The target was a MarR family winged helix-turn-helix transcriptional regulator from Trueperella.

Target sequence: MQKISPHQETKYVVVDALRRFSEIAEQAIDMGAAGKHIHRTDMRTLSILQRNFANGKDVTTSSIARALGISAPSATSLVDRLESRGHAQRMRSTIDRRIVNVLPTATALQEARDIFLPISQAILESLDGFSEQELTVASEVLSSAAKALEKHIDAQRE

Starting nanobody, numbered sequentially along the chain: QVQLVESGGGLVQAGGSLRLSCAASGRAAFSSVMGWFRQAPGKEREIVGAINLFYGPTYYADSVRGRVTISRDYAQNTVYLQMNSLKPEDTAVYYCAAPPEVLVLSRAKPENFNYWGQGTQVTVSS

Here is the predicted structure of the unmutated complex.
Amino acid sequence: MQKISPHQETKYVVVDALRRFSEIAEQAIDMGAAGKHIHRTDMRTLSILQRNFANGKDVTTSSIARALGISAPSATSLVDRLESRGHAQRMRSTIDRRIVNVLPTATALQEARDIFLPISQAILESLDGFSEQELTVASEVLSSAAKALEKHIDAQRE
Amino acid sequence: QVQLVESGGGLVQAGGSLRLSCAASGRAAFSSVMGWFRQAPGKEREIVGAINLFYGPTYYADSVRGRVTISRDYAQNTVYLQMNSLKPEDTAVYYCAAPPEVLVLSRAKPENFNYWGQGTQVTVSS
Repeated sequence: MQKISPHQETKYVVVDALRRFSEIAEQAIDMGAAGKHIHRTDMRTLSILQRNFANGKDVTTSSIARALGISAPSATSLVDRLESRGHAQRMRSTIDRRIVNVLPTATALQEARDIFLPISQAILESLDGFSEQELTVASEVLSSAAKALEKHIDAQRE
Repeated sequence: QVQLVESGGGLVQAGGSLRLSCAASGRAAFSSVMGWFRQAPGKEREIVGAINLFYGPTYYADSVRGRVTISRDYAQNTVYLQMNSLKPEDTAVYYCAAPPEVLVLSRAKPENFNYWGQGTQVTVSS
């Protein structure tokens, strides 16, 4: 068995911590969404739409299908459901009228805040014992991991 | 197309107050952060303060801390800058701006922002 360096061992500890956090976060979001009209997967979809639209990307039904790795009919059904519940709205682009963007409503954004704010408060309290420098490094590590996963997902869909 | 519009600037006596508004539309209305910047004649654009629109925390530059408050109206996609105890040194063009991604508010720089208003003049006379 090949001996691994302390640096390599520490990277594995980070990877394991990320996996465990993801599992627990999903549970916390599901519990926070219980009894609300919005579901965890719908919140994830709306978050992707908001982020992409703010960044200058169009957020069409076809782009949703690609982002979520679902069929075109499934994306259409998802958007229809979001609209019927008042969580999304179709808006025609003012630049190219052939483009119809799917965007979160104010209602959906408020429900997301109601779910995430208590979760975020619990996490923030757990971070009180860390220095600003430690938190800065942690945010850089987390951002690097997220970008790596985005790249991995994009490669799988090609 | 203009996606951020500032208003509420004007001439005010030292010690006075002014409330600036920033109305967001289009893509800027979906940003998670809004920042207020200012630029005095002959100086570089500098941060006044910023707000995380999702979570609510605010940041204020040291030069204005205790004298300004940022608030928001989600229904109208509008962010406000309430400025009190104004000084002649506060004379500047004030801009609102939005970045593509969330960021550490205290380290926000103009280059982090991709949506900008056209600015509103604030003049504080002595």

All structures and outcomes came from computation, and none from experiment.

## Step 1: F54I/Y55F

We began with F54I/Y55F, whose predicted binding was weaker than the starting design's. In CDR2, Phe54 had packed against the target's Ala112, Arg113 and Phe116, whereas isoleucine only grazed Arg113 and Leu117. Its neighbor, Phe55, kept the tyrosine's contact with target Ser120 but lost Leu117. Thinner packing along this helix probably explained the decline.

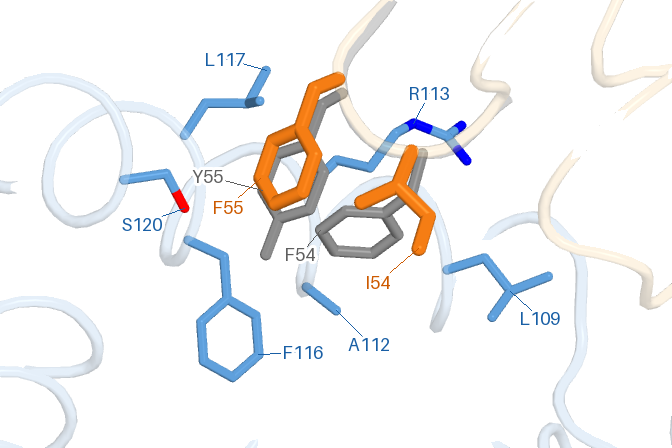
F54I/Y55F beside target Ala112, Arg113, Phe116 and Ser120, with old side chains gray, new ones orange and target residues blue. These views use one predicted model apiece and draw its polar contacts as dashes; a bond that most other predictions lack is treated as absent in the text.

## Step 2: R27A/E101T

For R27A/E101T, we expected far weaker binding, and no reliable pose emerged. Arg27 in CDR1 had formed a salt bridge with target Asp58, hydrogen-bonded to the backbone of Phe53 and Lys57, and packed against Phe53 and Gly56. Alanine has neither the reach nor the charge for that. Glu101 in CDR3 had merely brushed target Asn55, making the arginine the likelier loss.

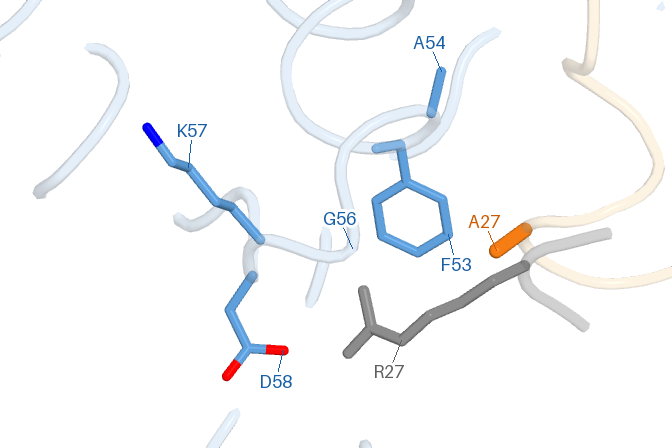
R27A near target Phe53, Lys57 and Asp58.

## Step 3: F30L/L53K

The computed verdict on F30L/L53K was severely detrimental, with no dependable complex. The binder's Phe30 had rested against target Gln50, Phe53, Leu103 and Pro104, a surface that leucine might cover less fully. Meanwhile, lysine brought a positive charge to a CDR2 position that had lightly touched target Arg113.

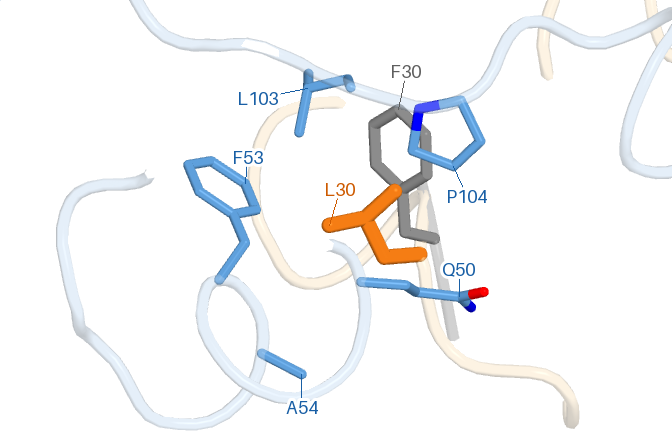
F30L with target Gln50, Phe53, Leu103 and Pro104.

## Step 4: F30S/L53G

F30S/L53G behaved in the model as a badly compromised binder, again without a convincing placement. Serine removed the ring from that same largely hydrophobic patch, and glycine removed the binder's Leu53 side chain altogether. Their effects could not be separated.

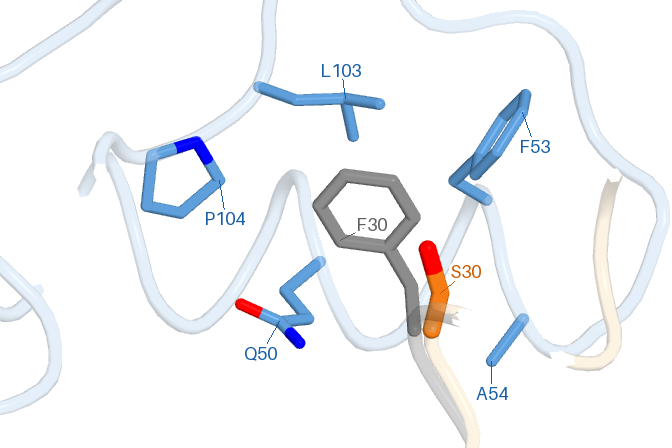
F30S facing target Phe53, Leu103 and Pro104.

## Step 5: S31D/Y115F

Next came S31D/Y115F, predicted to bind far more weakly and left without a trustworthy pose. Tyr115 in CDR3 had hydrogen-bonded to the backbone of target Ala54, which phenylalanine's ring cannot do. The binder's Ser31 had skimmed the same alanine, so a poorly accommodated aspartate charge was another possible cause.

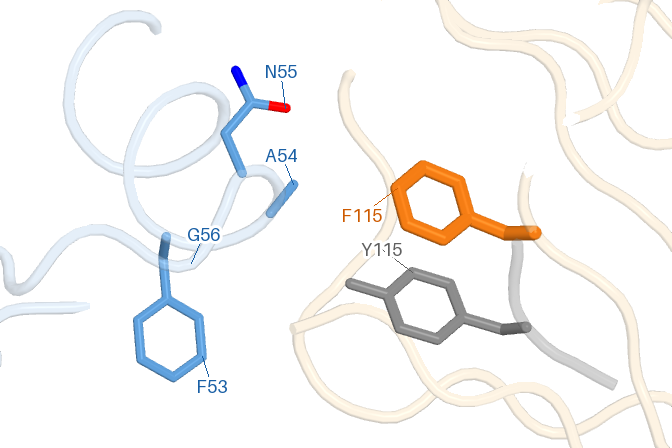
Y115F beside target Ala54 and Asn55.

## Step 6: R27T/F54L/Y55N

With R27T/F54L/Y55N, expected binding fell sharply and the pose was unresolved. Threonine could not replace the arginine's salt bridge to target Asp58, while CDR2 gave up the aromatic rings that had lain along the target from Ala112 to Ser120. The starting sequence remained the working design.

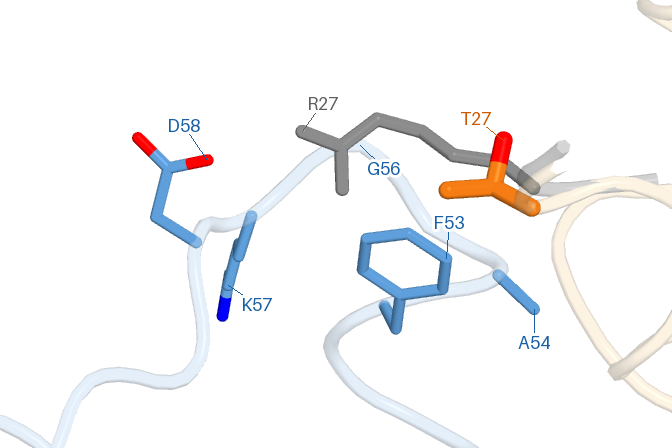
R27T, laid onto the earlier design's pose, near target Phe53, Lys57 and Asp58.

## Step 7: Y55F/G56F

Y55F/G56F came out as beneficial in the prediction and became the working design. The binder's Phe55 now packed against target Phe116, and its backbone hydrogen-bonded to Ser120. Phe56 lightly touched target Arg113, Leu117 and Leu124, where glycine had made no lasting contact.

Elsewhere in the binder, Ser32 gained a hydrogen bond to target Gln50, Leu53 packed against that glutamine, and the Asn52 backbone bonded to Arg113, although Phe54 lost target Phe116. The benefit seemed to come from CDR2 settling differently on the helix.

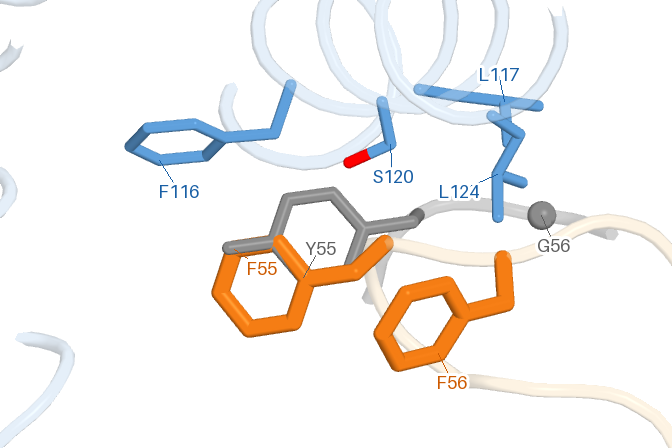
Y55F/G56F with target Phe116, Leu117, Ser120 and Leu124, the old binder laid onto the new pose.

## Step 8: S32G/F54I

S32G/F54I was modelled as an improved binder, and we carried it forward. Glycine gave up the serine's hydrogen bond to target Gln50. Phe54 had been packing against target Gln50, Leu109 and Ala112; isoleucine instead met Ala112 and Phe116, with a backbone hydrogen bond to Arg113. F54I had also been part of the unfavorable first step, so its value probably depended on its neighbors.

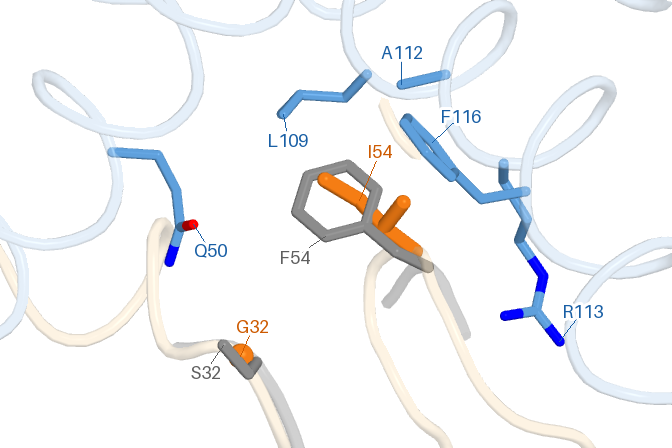
S32G/F54I among target Gln50, Ala112, Arg113 and Phe116.

## Step 9: P57L/P100F

For P57L/P100F, computed binding was far weaker than the working design's. Pro57 in CDR2 had packed against target Leu117, Gln121 and Leu124, but leucine held no stable contact. Binder residues 52 and 53 also lost their hold on target Arg113, Gln50 and Leu109, suggesting that the rigid proline had helped shape the loop. New packing, including CDR3's Phe100 against target Asn55, did not compensate.

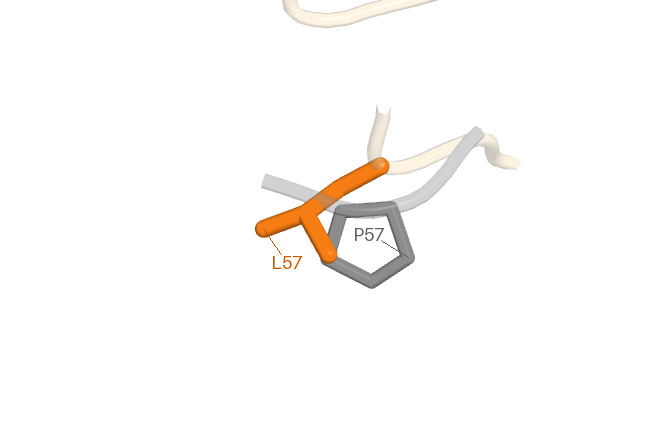
P57L, with the old binder laid onto the new pose and no target residue close enough to draw.

## Step 10: V102F/V104T

For V102F/V104T, we expected binding on par with the working design's. Neither CDR3 valine had engaged the target consistently. Phe102 packed against target Arg51 and made a backbone hydrogen bond to Asn55, while Thr104 stayed unengaged. Added contact brought no clear gain, and the pair was not kept.

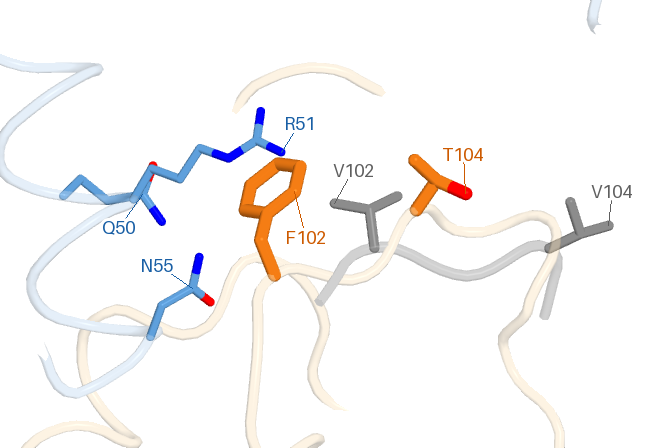
V102F/V104T near target Arg51 and Asn55, the old binder laid onto the new pose.

## Step 11: I54M/F56G/N114D

The prediction for I54M/F56G/N114D was strongly detrimental, with no credible pose. By then, the binder's Phe56 packed against target Ser120 and bonded through its backbone to Arg113. Removing that ring and exchanging branched Ile54 for flexible methionine plausibly loosened CDR2. Asn114 in CDR3 had had no persistent contact to lose.

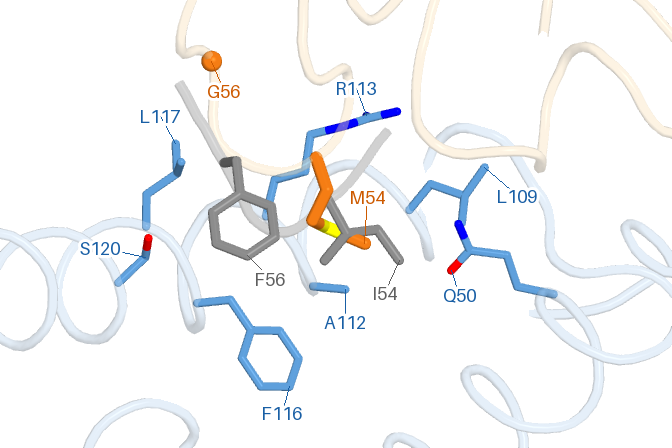
I54M/F56G along target Ala112, Arg113, Phe116 and Ser120.

## Step 12: P99A/E101I/N114D

P99A/E101I/N114D emerged as a better predicted binder and became the working design. None of the new CDR3 residues touched the target steadily, and Glu101's faint contact with target Asn55 vanished. The binder's Pro100, however, now packed against that asparagine. A subtle adjustment of the loop was possible, but the contacts explained little.

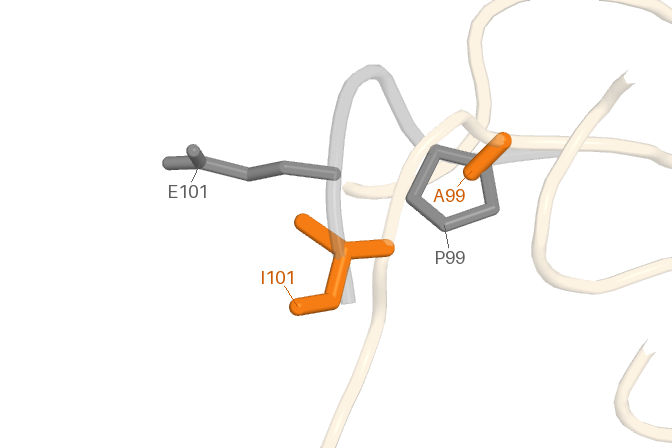
P99A/E101I, with no target residue near enough to show.

## Step 13: G26V/N52D/I54P

We then assessed G26V/N52D/I54P, and its predicted binding was much weaker. Val26 packed against target Phe53 and Met91, and Asp52 kept the backbone bond to Arg113. Pro54, though, lost target Phe116 and its own backbone bond to Arg113, perhaps because proline has no amide hydrogen to donate. The binder's Pro57 gained target Gln121, while framework Tyr74 lost Gln110.

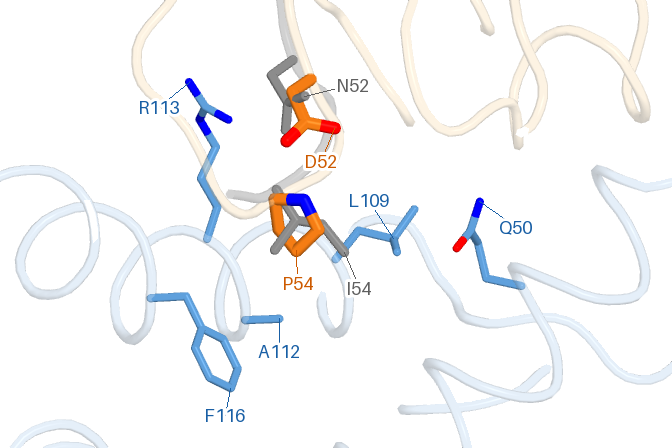
N52D/I54P beside target Ala112, Arg113 and Phe116.

## Step 14: F30Y/N52Q/R107E

F30Y/N52Q/R107E was expected to bind more weakly than the working design. Tyr30 preserved most of the phenylalanine's contacts but lost target Leu109, and Gln52 retained the backbone bond to Arg113. In CDR3, reversing Arg107's charge broke its salt bridge with target Glu132. Either loss could have contributed.

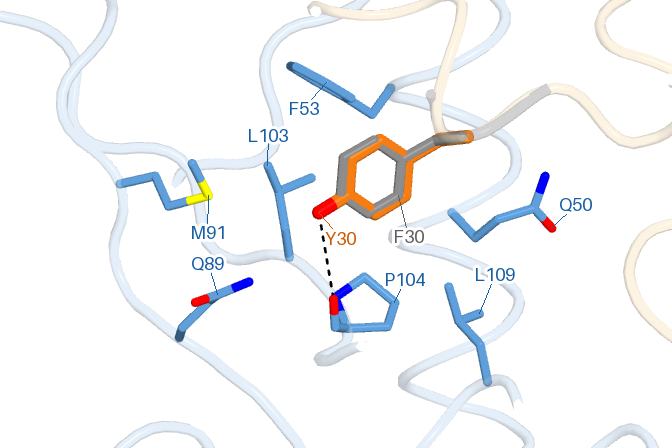
F30Y among target Phe53, Leu103, Pro104 and Leu109.

## Step 15: R27G/L53F

R27G/L53F was computed to be highly detrimental, and the binder could not be placed with confidence. Glycine stripped away the arginine that gripped the target loop around Asp58. Phenylalanine may also have been too bulky where the binder's Leu53 had fitted against target Gln50 and Leu109.

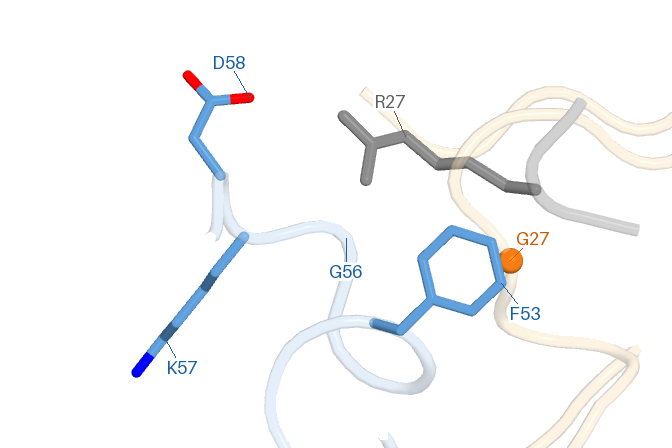
R27G opposite target Phe53, Gly56, Lys57 and Asp58.

## Step 16: L53D/Y115N

In the model, L53D/Y115N was a greatly impaired binder. Asp53 traded packing on target Gln50 and Leu109 for a backbone bond to Arg113, while the binder's Ile54 and Phe56 lost theirs to that arginine. Phe30 gained packing on target Gln50, and position 115 lost only a glancing contact with Ala54. Disruption of CDR2 therefore seemed the likelier cause.

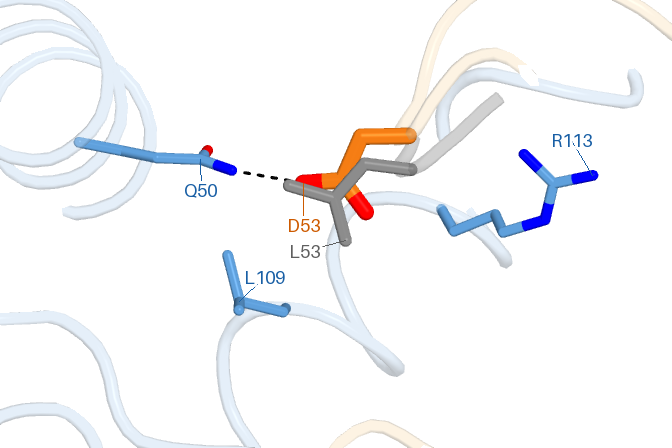
L53D with target Gln50, Leu109 and Arg113.

## Step 17: G26H/T58R/R107G

Predicted binding for G26H/T58R/R107G was far below the working design's, and no reliable complex formed. Histidine added bulk near target Phe53, Arg58 placed a positive charge where threonine had grazed target Arg113, and Gly107 could not pair with target Glu132. Crowding, repulsion and the missing salt bridge were all plausible explanations.

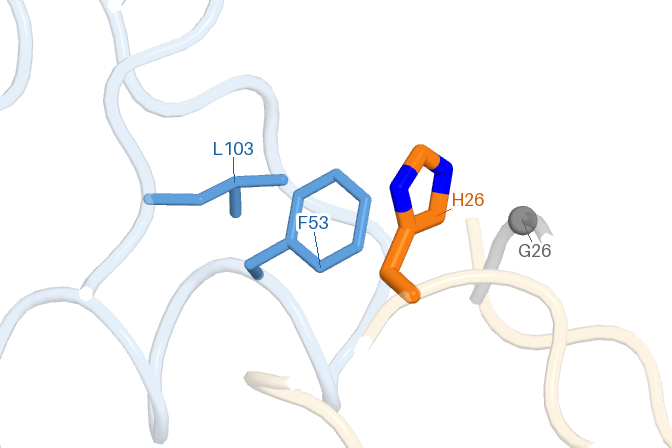
G26H near target Phe53 and Leu103.

## Step 18: L53Y/I54L/P100S

For L53Y/I54L/P100S, we expected much weaker binding. Tyr53 hydrogen-bonded to target Gln50 but lost Leu109, and Leu54 kept Phe116 but lost Ala112 and its backbone bond to Arg113. The binder's Phe56 also lost its bond to Arg113, and Pro57 came away from target Leu117 and Leu124. New hydrogen bonds, including Ser100's to target Asn55, apparently could not offset a poorly seated CDR2.

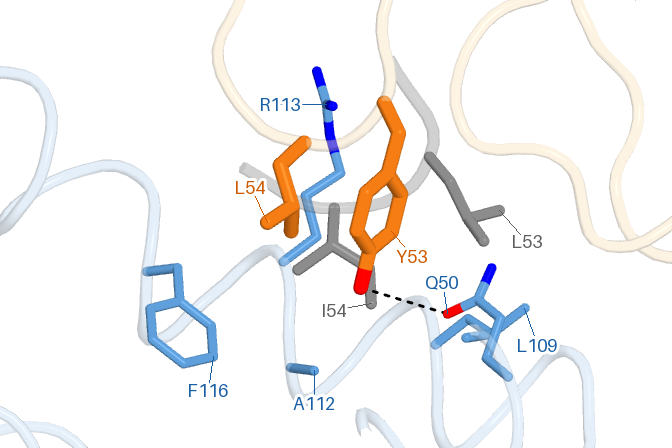
L53Y/I54L beside target Gln50, Leu109, Ala112, Arg113 and Phe116.

## What the predictions favored

The best design came from step 12 and carried S32G/F54I/Y55F/G56F/P99A/E101I/N114D. It had a confidently modelled interface and was predicted to bind far better than the starting nanobody.

Final sequence: QVQLVESGGGLVQAGGSLRLSCAASGRAAFSGVMGWFRQAPGKEREIVGAINLIFFPTYYADSVRGRVTISRDYAQNTVYLQMNSLKPEDTAVYYCAAAPIVLVLSRAKPENFDYWGQGTQVTVSS

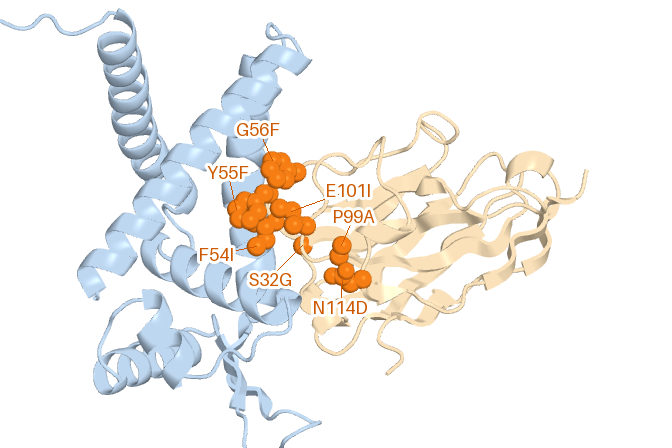
The final complex, with the target pale blue, the binder pale orange and side chains that differ from the start as orange spheres.

Because substitutions always came in groups, the individual preferences were inferences. In CDR1, the predictions favored long, positive Arg27 at target Asp58 and the neighboring backbone, and aromatic Phe30 against target Phe53, Leu103, Pro104 and Leu109.

In CDR2, they favored a hydrophobic run of Leu53, Ile54, Phe55, Phe56 and Pro57 along the target helix from Leu109 to Leu124, secured by backbone hydrogen bonds to Arg113 and Ser120. Framework Tyr74 added packing on target Ala106, Leu109 and Gln110. In CDR3, compact Pro100 suited target Ala54 and Asn55, and positive Arg107 complemented Glu132.

The changes to avoid were shortening the binder's Arg27, replacing Phe30 or Leu53, removing Arg107's positive charge, and unsettling CDR2. New contacts elsewhere did not rescue predicted binding once that loop had lost its fit against the helix.